Scientist: What is the target?

Colleague: A cyanobacterial Nif11 domain-containing protein, or possibly one domain of it. The site is a largely helical surface, rich in hydrophobic residues, with some polar ones among them.

Scientist: The target sequence is MSKENALSFLQQAAADPELKSQVQGAEQASDLINLGETQGYAFSPDHVREAIPELKAQRSFFGDLVEAILELFSPNHDNYPATGVQPFSGDAPHR

The starting design, a 75-residue minibinder, is NRLLRALLAEGKPEVLDELSAEERERMYDILWKMIILLYVFLIEAELDGDRRMIRRTRRYIRNAKRSIRKIQAMQ

In silico complex, binder last:
Amino acid sequence: MSKENALSFLQQAAADPELKSQVQGAEQASDLINLGETQGYAFSPDHVREAIPELKAQRSFFGDLVEAILELFSPNHDNYPATGVQPFSGDAPHR
Amino acid sequence: NRLLRALLAEGKPEVLDELSAEERERMYDILWKMIILLYVFLIEAELDGDRRMIRRTRRYIRNAKRSIRKIQAMQ
């Protein structure tokens, strides 16, 4: 059971059509972990969380998609009352 | 990516109609891989107890699955 098993499972799931279909059926965190165990990859939710920085640091396909997801989450945080220096950044042509 | 935001965050699969067949095929592959990663982030959100992130991530997953089904129907 390891972070490396989590990474290996995720890489296989991205490439294997049968695994992708089974991931589509998942509805919660335990479903993904159980699927990995079925494929011979033992890992825990903590190992998945530990794998995220490595996925992000890779200059591979996953690294680009991780950054895309983080950008999607960032704009959704605009609904919070974050009242930074909006007038300066919004009106300046370049600063 | 603006296209991913429209498909996942805004739930607007009709933007797929504007893509060429080659572009839709690439988007199909991207969306499948995005679903895998969205489940990874769902696991993190559940560990952290971040209920807003849990709901947001599940919504993105649902929207991604809808877009995949639309692409499959167009092919």

What is the evidence?

Colleague: All structures and binding changes here are computed, with none measured at the bench. Binder helix 3 lies across the site, supported by helices 1 and 4.

Scientist: Round one mutates the binder's helix 4: arginine 52 to tyrosine and threonine 57 to alanine. What happens?

Colleague: The pair is predicted to be neutral. Position 52 has no consistent target contact either way, and alanine only grazes target Phe73, which threonine rested against. Mutations carry forward only when a round improves, so the start remains the working design.

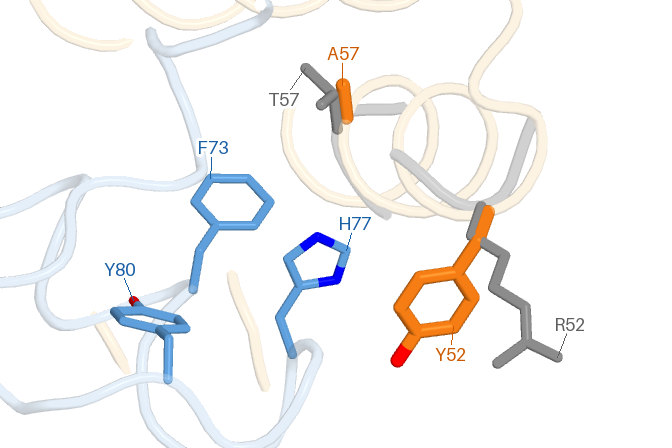
Threonine 57 to alanine and arginine 52 to tyrosine near target Phe73, with old side chains gray, new ones orange and target residues blue. Dashes in these pictures mark polar contacts in a single prediction; the discussion ignores those that don't recur across predictions.

Scientist: What about tyrosine 60 to phenylalanine, also in helix 4?

Colleague: It is predicted to be harmless. The ring still covers target Leu72 and Phe73, so the lost hydrogen bond to Leu72's backbone seems dispensable.

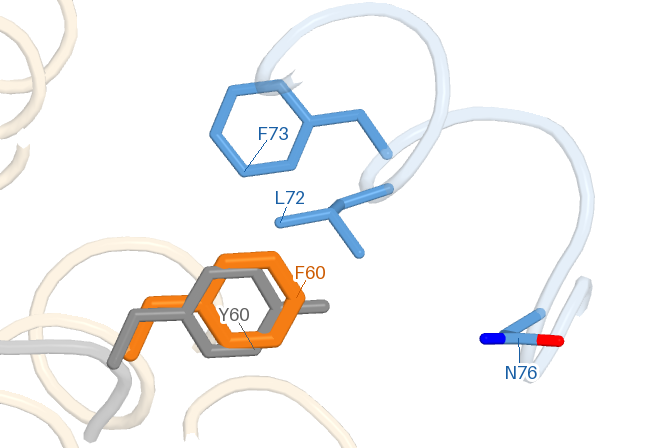
Tyrosine 60 to phenylalanine beside target Leu72 and Phe73.

Scientist: And leucine 37 to isoleucine and phenylalanine 41 to tyrosine in helix 3, with threonine 57 to isoleucine?

Colleague: No change in binding is predicted. Ile37 keeps target Phe62, Leu65, Val66 and Ile69; Tyr41 loses Ile69 but holds its other hydrophobic partners; Ile57 still meets Phe73. Similar shapes apparently serve equally well.

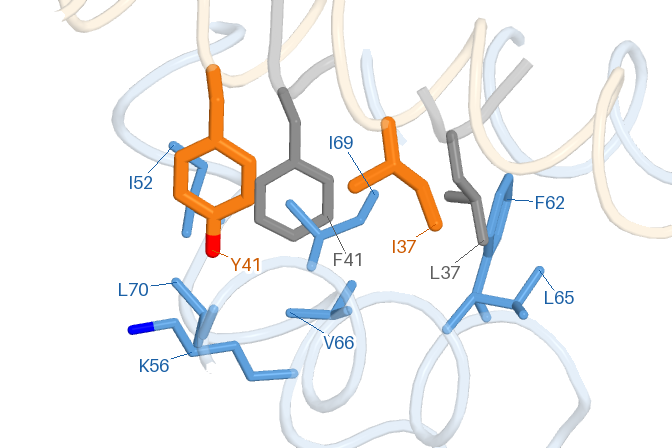
Leucine 37 to isoleucine and phenylalanine 41 to tyrosine among target Ile52, Phe62, Val66 and Ile69.

Scientist: Next, asparagine 1 to serine, lysine 33 to isoleucine and arginine 56 to methionine?

Colleague: Together they are predicted to strengthen binding, and all enter the working design. In helix 3, Ile33 keeps target Ala14 and Leu65 and trades Phe61 for Phe62. Met56, in helix 4, touches Phe73 as arginine did, while the N-terminus loses a faint contact with target Glu71. Removing a charge from hydrophobic surroundings plausibly helps, though no mutation is isolated here.

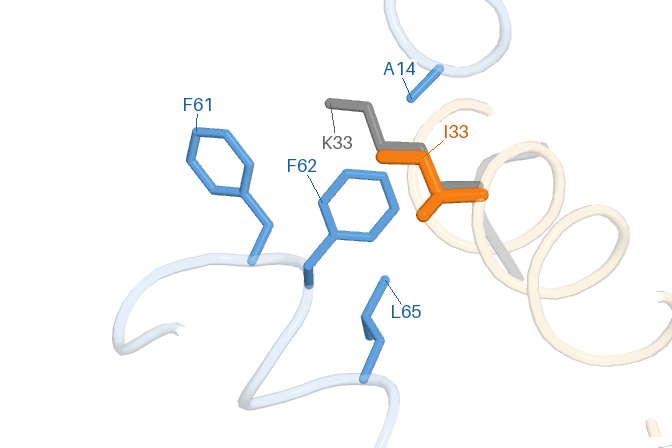
Lysine 33 to isoleucine among target Ala14, Phe61, Phe62 and Leu65.

Scientist: How does leucine 38 to alanine fare, in helix 3?

Colleague: It is predicted to be neutral. Leucine touched target Ile69 and Phe73, whereas alanine just brushes Ile69, suggesting this packing is optional.

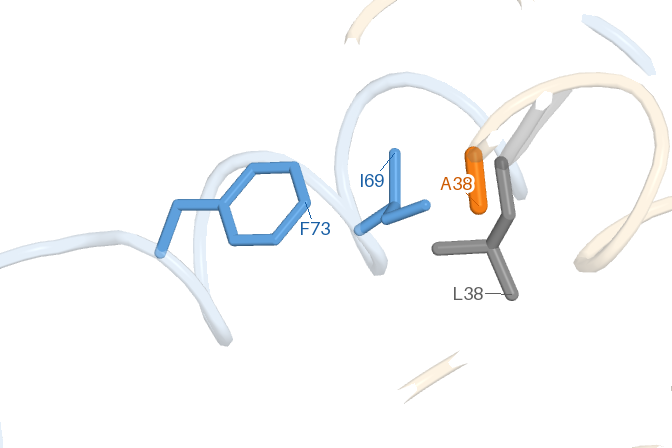
Leucine 38 to alanine near target Ile69 and Phe73.

Scientist: And isoleucine 33 to valine?

Colleague: Affinity is expected to hold steady. Valine is shorter but still branched and hydrophobic, and reaches the same target Ala14, Phe62 and Leu65.

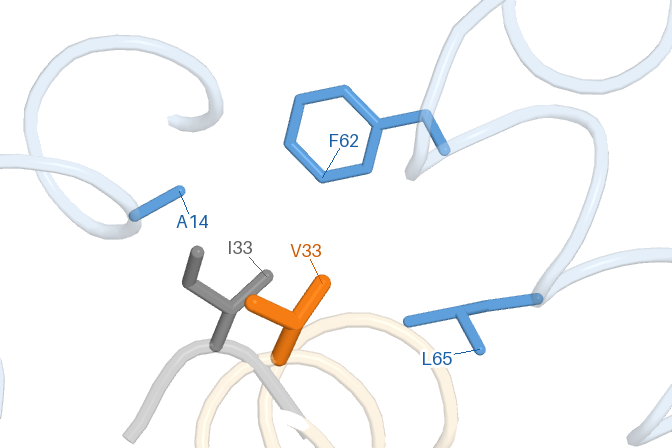
Isoleucine 33 to valine beside target Ala14, Phe62 and Leu65.

Scientist: What of arginine 5 to tyrosine, in helix 1, with leucine 38 to glutamate?

Colleague: The combination is predicted to be harmless. Tyrosine takes over arginine's contact with target Leu72. Glu38 loses Phe73 and hardly reaches Ile69, so its charge probably escapes burial.

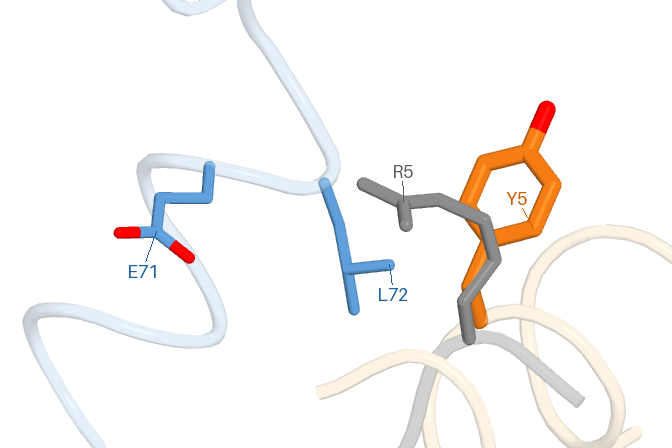
Arginine 5 to tyrosine near target Glu71 and Leu72.

Scientist: Then tryptophan 32 to leucine, in helix 3?

Colleague: The predicted effect is strongly positive, and the working design adopts it. Binder Leu32 keeps target Lys20 and Gln24 but releases Val23. Binder Asp29 regains a salt bridge to Lys20, while a few packing contacts elsewhere disappear. The bulky indole may have kept the helix from seating well.

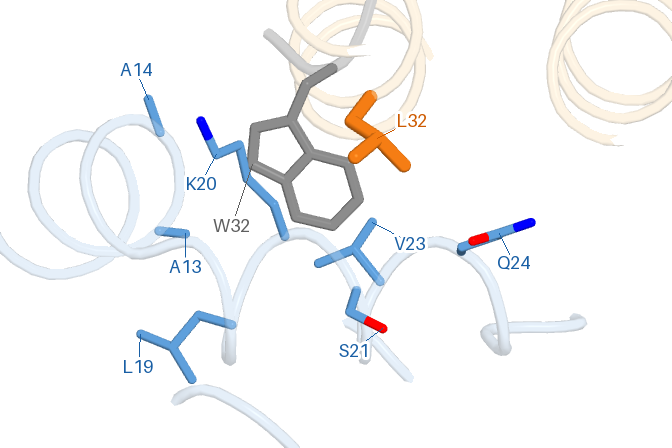
Tryptophan 32 to leucine beside target Lys20, Val23 and Gln24.

Scientist: How about arginine 2 to histidine and tyrosine 39 to histidine?

Colleague: That is predicted to weaken binding. Position 2, in helix 1, makes no stable contact before or after. In helix 3, Tyr39 hydrogen-bonds to the backbone of target Ala26 and touches Ala26, Gln28, Ala29 and the target's Leu32. The shorter histidine loses that bond, Gln28 and Ala29, making it the likelier cause.

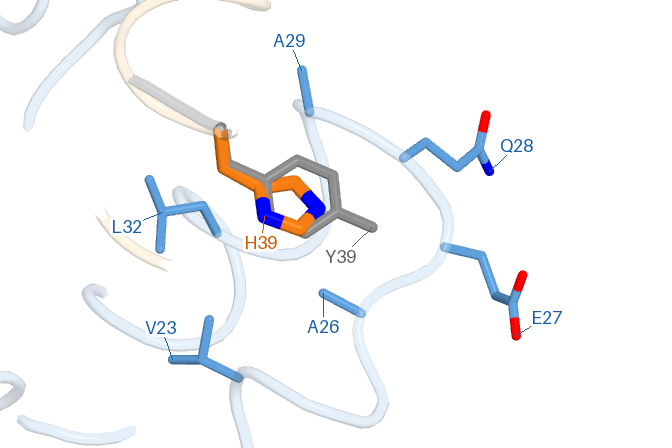
Tyrosine 39 to histidine near target Ala26, Gln28, Ala29 and Leu32.

Scientist: And methionine 34 to valine, isoleucine 43 to phenylalanine and lysine 65 to histidine?

Colleague: These are expected to reduce affinity sharply. In helix 3, Val34 retains target Leu65 and Ile69, but Phe43 keeps only Ala29 and Pro45, losing the target's Ile33 and Val48. In helix 4, His65 gives up a hydrogen bond to target Ala26's backbone and touches Gln24 instead. The ring at 43 may fit poorly, but the blame cannot be divided.

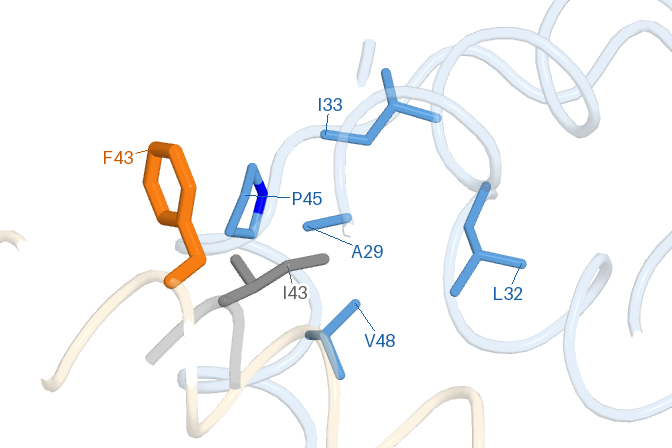
Isoleucine 43 to phenylalanine among target Ala29, Ile33, Pro45 and Val48.

Scientist: What follows from arginine 5 to threonine, isoleucine 43 to valine and leucine 47 to glutamate?

Colleague: The set is predicted to be deleterious. The binder shifts, and Thr5 meets target His77 instead of Leu72. Val43 holds only Pro45, while Glu47 loses leucine's contacts with target Pro45, Asp46 and Arg49. This end of helix 3 seems to need enough hydrophobic bulk.

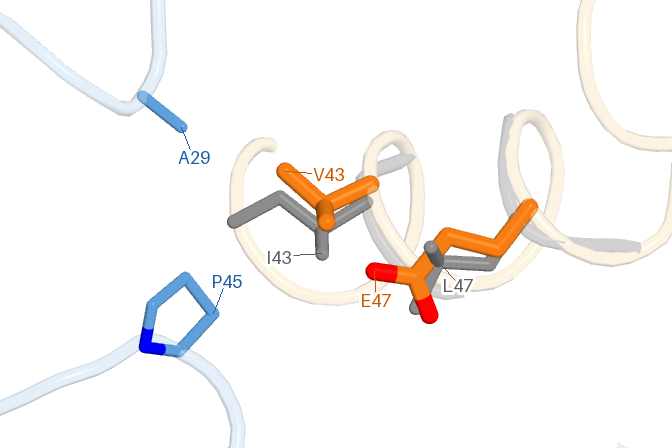
Isoleucine 43 to valine and leucine 47 to glutamate near target Ala29 and Pro45, with the old binder overlaid on the new pose.

Scientist: And isoleucine 33 to alanine with leucine 42 to phenylalanine, both in helix 3?

Colleague: The predicted effect is strongly negative. Binder Ile33 nestled among target Ala14, Phe61, Phe62 and Leu65; alanine only skims the last two and Lys20. Phe42 touches target Ala29 as leucine did. An underfilled pocket at 33 is the likelier explanation, though the ring could contribute.

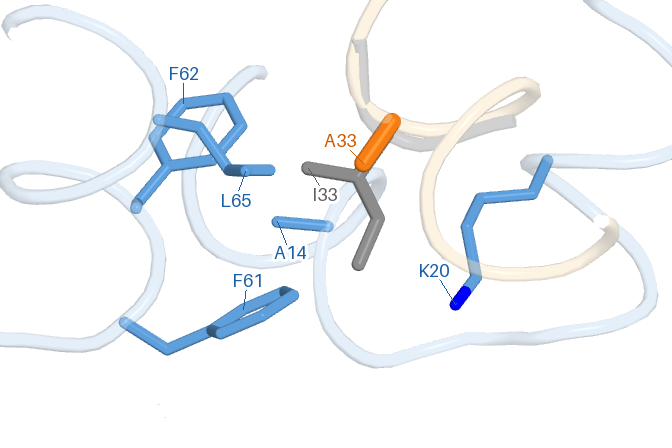
Isoleucine 33 to alanine among target Ala14, Phe61, Phe62 and Leu65.

Scientist: What does leucine 32 to methionine do?

Colleague: It is predicted to be neutral. Methionine, also slimmer than tryptophan, keeps target Lys20 and Gln24. Binder Asp29's salt bridge disappears, so it probably matters little.

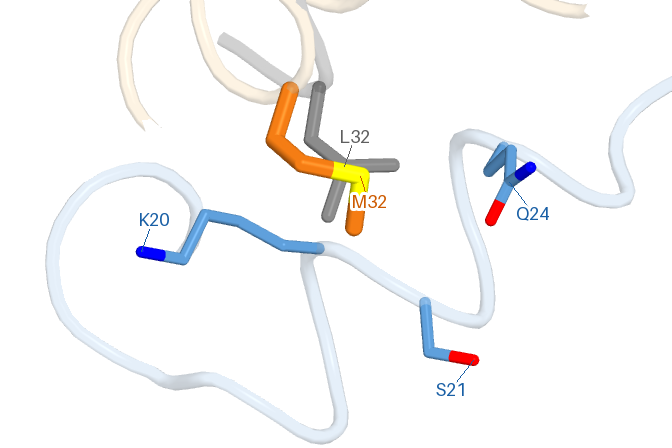
Leucine 32 to methionine beside target Lys20 and Gln24.

Scientist: And methionine 56 to arginine?

Colleague: The reversal is predicted to be harmless. Arginine still lies against target Phe73 and adds a hydrogen bond to its backbone. That suggests round four's gain owes more to position 33 than to 56.

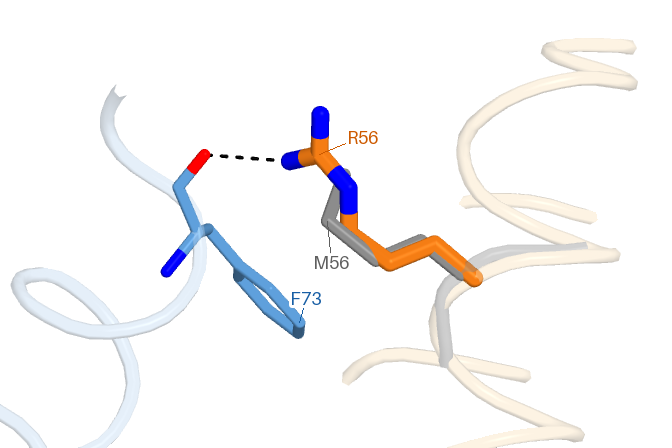
Methionine 56 to arginine beside target Phe73.

Scientist: How about arginine 2 to leucine with glutamate 44 to lysine?

Colleague: Predicted binding is essentially unchanged. Position 2 stays off the target. In helix 3, Lys44 touches target Arg49 and Ile52 as glutamate did, so the side chain's carbon stem may matter more than its charge.

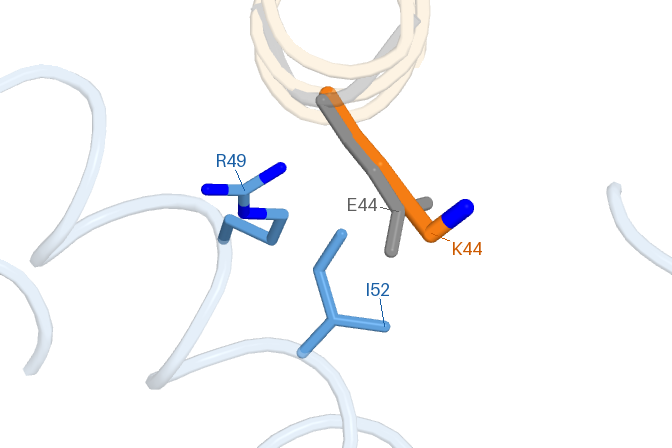
Glutamate 44 to lysine beside target Arg49 and Ile52.

Scientist: And arginine 5 to threonine alone?

Colleague: It is predicted to be neutral. Threonine preserves the contact with target Leu72, which points to positions 43 and 47 for round eleven's loss.

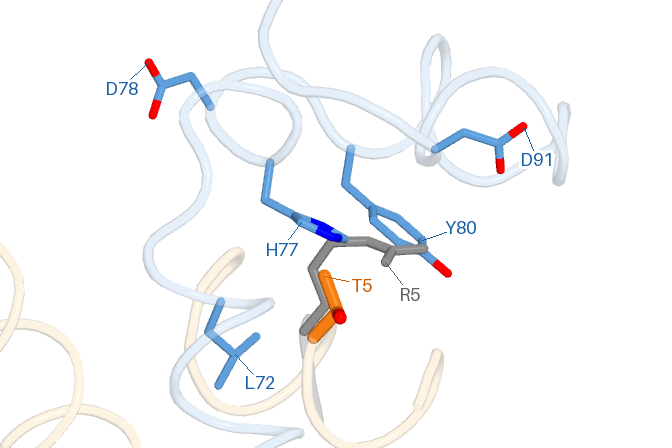
Arginine 5 to threonine near target Leu72 and His77.

Scientist: What about aspartate 48 to glutamate with tyrosine 60 to phenylalanine?

Colleague: No shift in affinity is expected. The longer acid in helix 3 preserves the salt bridge with target Arg49, and Phe60 again keeps Leu72 and Phe73 without the hydrogen bond.

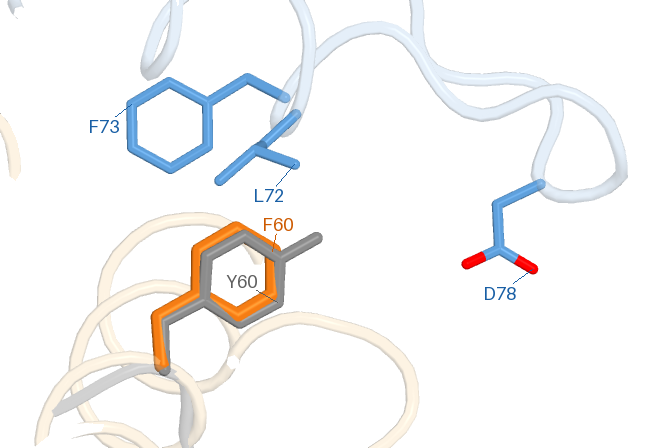
Tyrosine 60 to phenylalanine beside target Leu72 and Phe73.

Scientist: And methionine 34 to phenylalanine, isoleucine 35 to valine and glutamate 44 to glutamine, all in helix 3?

Colleague: They are predicted to be harmless. Phe34 adds target Ala68 to Leu65 and Ile69, Val35 keeps Val23, and Gln44 keeps Arg49 and Ile52. The extra contact brings no evident gain.

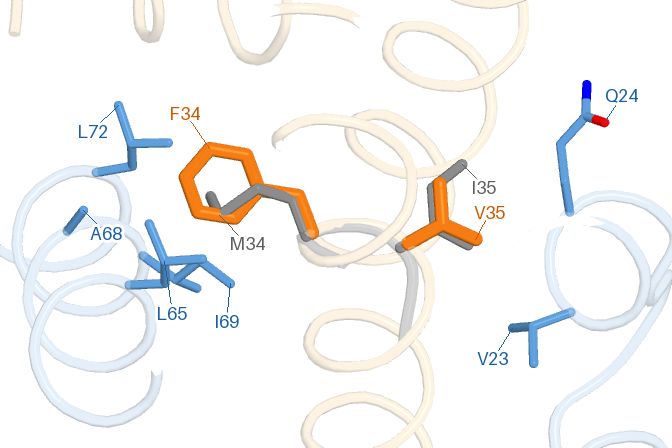
Methionine 34 to phenylalanine and isoleucine 35 to valine near target Val23, Leu65, Ala68 and Ile69.

Scientist: What about leucine 32 to glutamine with isoleucine 35 to leucine?

Colleague: The pair is predicted to be beneficial, and both are kept. Gln32 holds target Lys20 but releases Gln24, which Leu35 now touches alongside Val23. Binder Gln72 also gains a hydrogen bond to Gln24. A polar side chain may suit Lys20's surroundings, but neither mutation is tested alone.

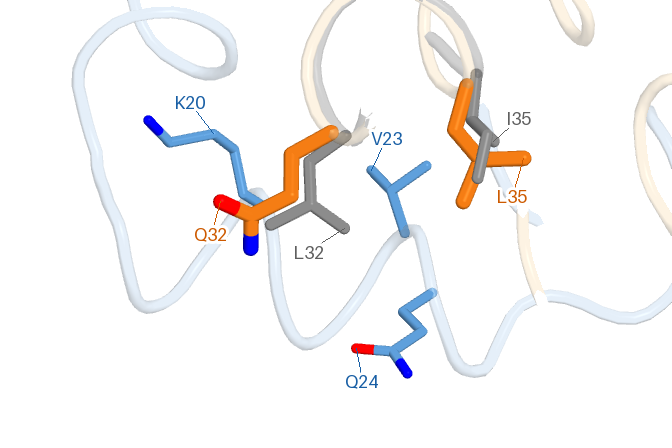
Leucine 32 to glutamine and isoleucine 35 to leucine near target Lys20, Val23 and Gln24.

Scientist: Which design is best overall?

Colleague: That one, carrying Ser1, Gln32, Ile33, Leu35 and Met56. It is predicted to bind far better than the start, with a confidently modelled interface.

Its sequence is SRLLRALLAEGKPEVLDELSAEERERMYDILQIMLILLYVFLIEAELDGDRRMIRMTRRYIRNAKRSIRKIQAMQ

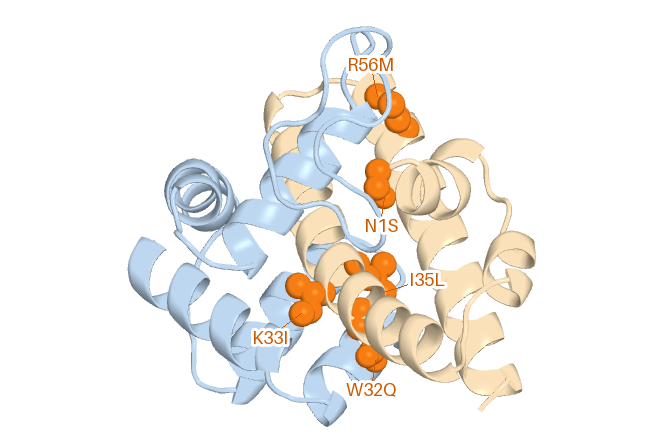
The final complex, with the target pale blue, the binder pale orange and side chains that differ from the start as orange spheres.

Scientist: So what does this target want from a binder?

Colleague: The predictions favor a hydrophobic face on helix 3, with binder positions 33, 36, 37, 40 and 41 in the core, although 36 and 40 are never varied. They favor isoleucine or valine at 33, and something slimmer than tryptophan at 32, best as glutamine paired with Leu35. Binder Tyr39, Ile43 and Leu47 appear worth keeping, as does a ring at 60 against target Leu72 and Phe73. Positions 5, 38, 44 and 56 are forgiving.

Avoid tryptophan at 32. On the evidence of combined mutations, also avoid lysine or alanine at 33, histidine at 39, phenylalanine or valine at 43, and glutamate at 47.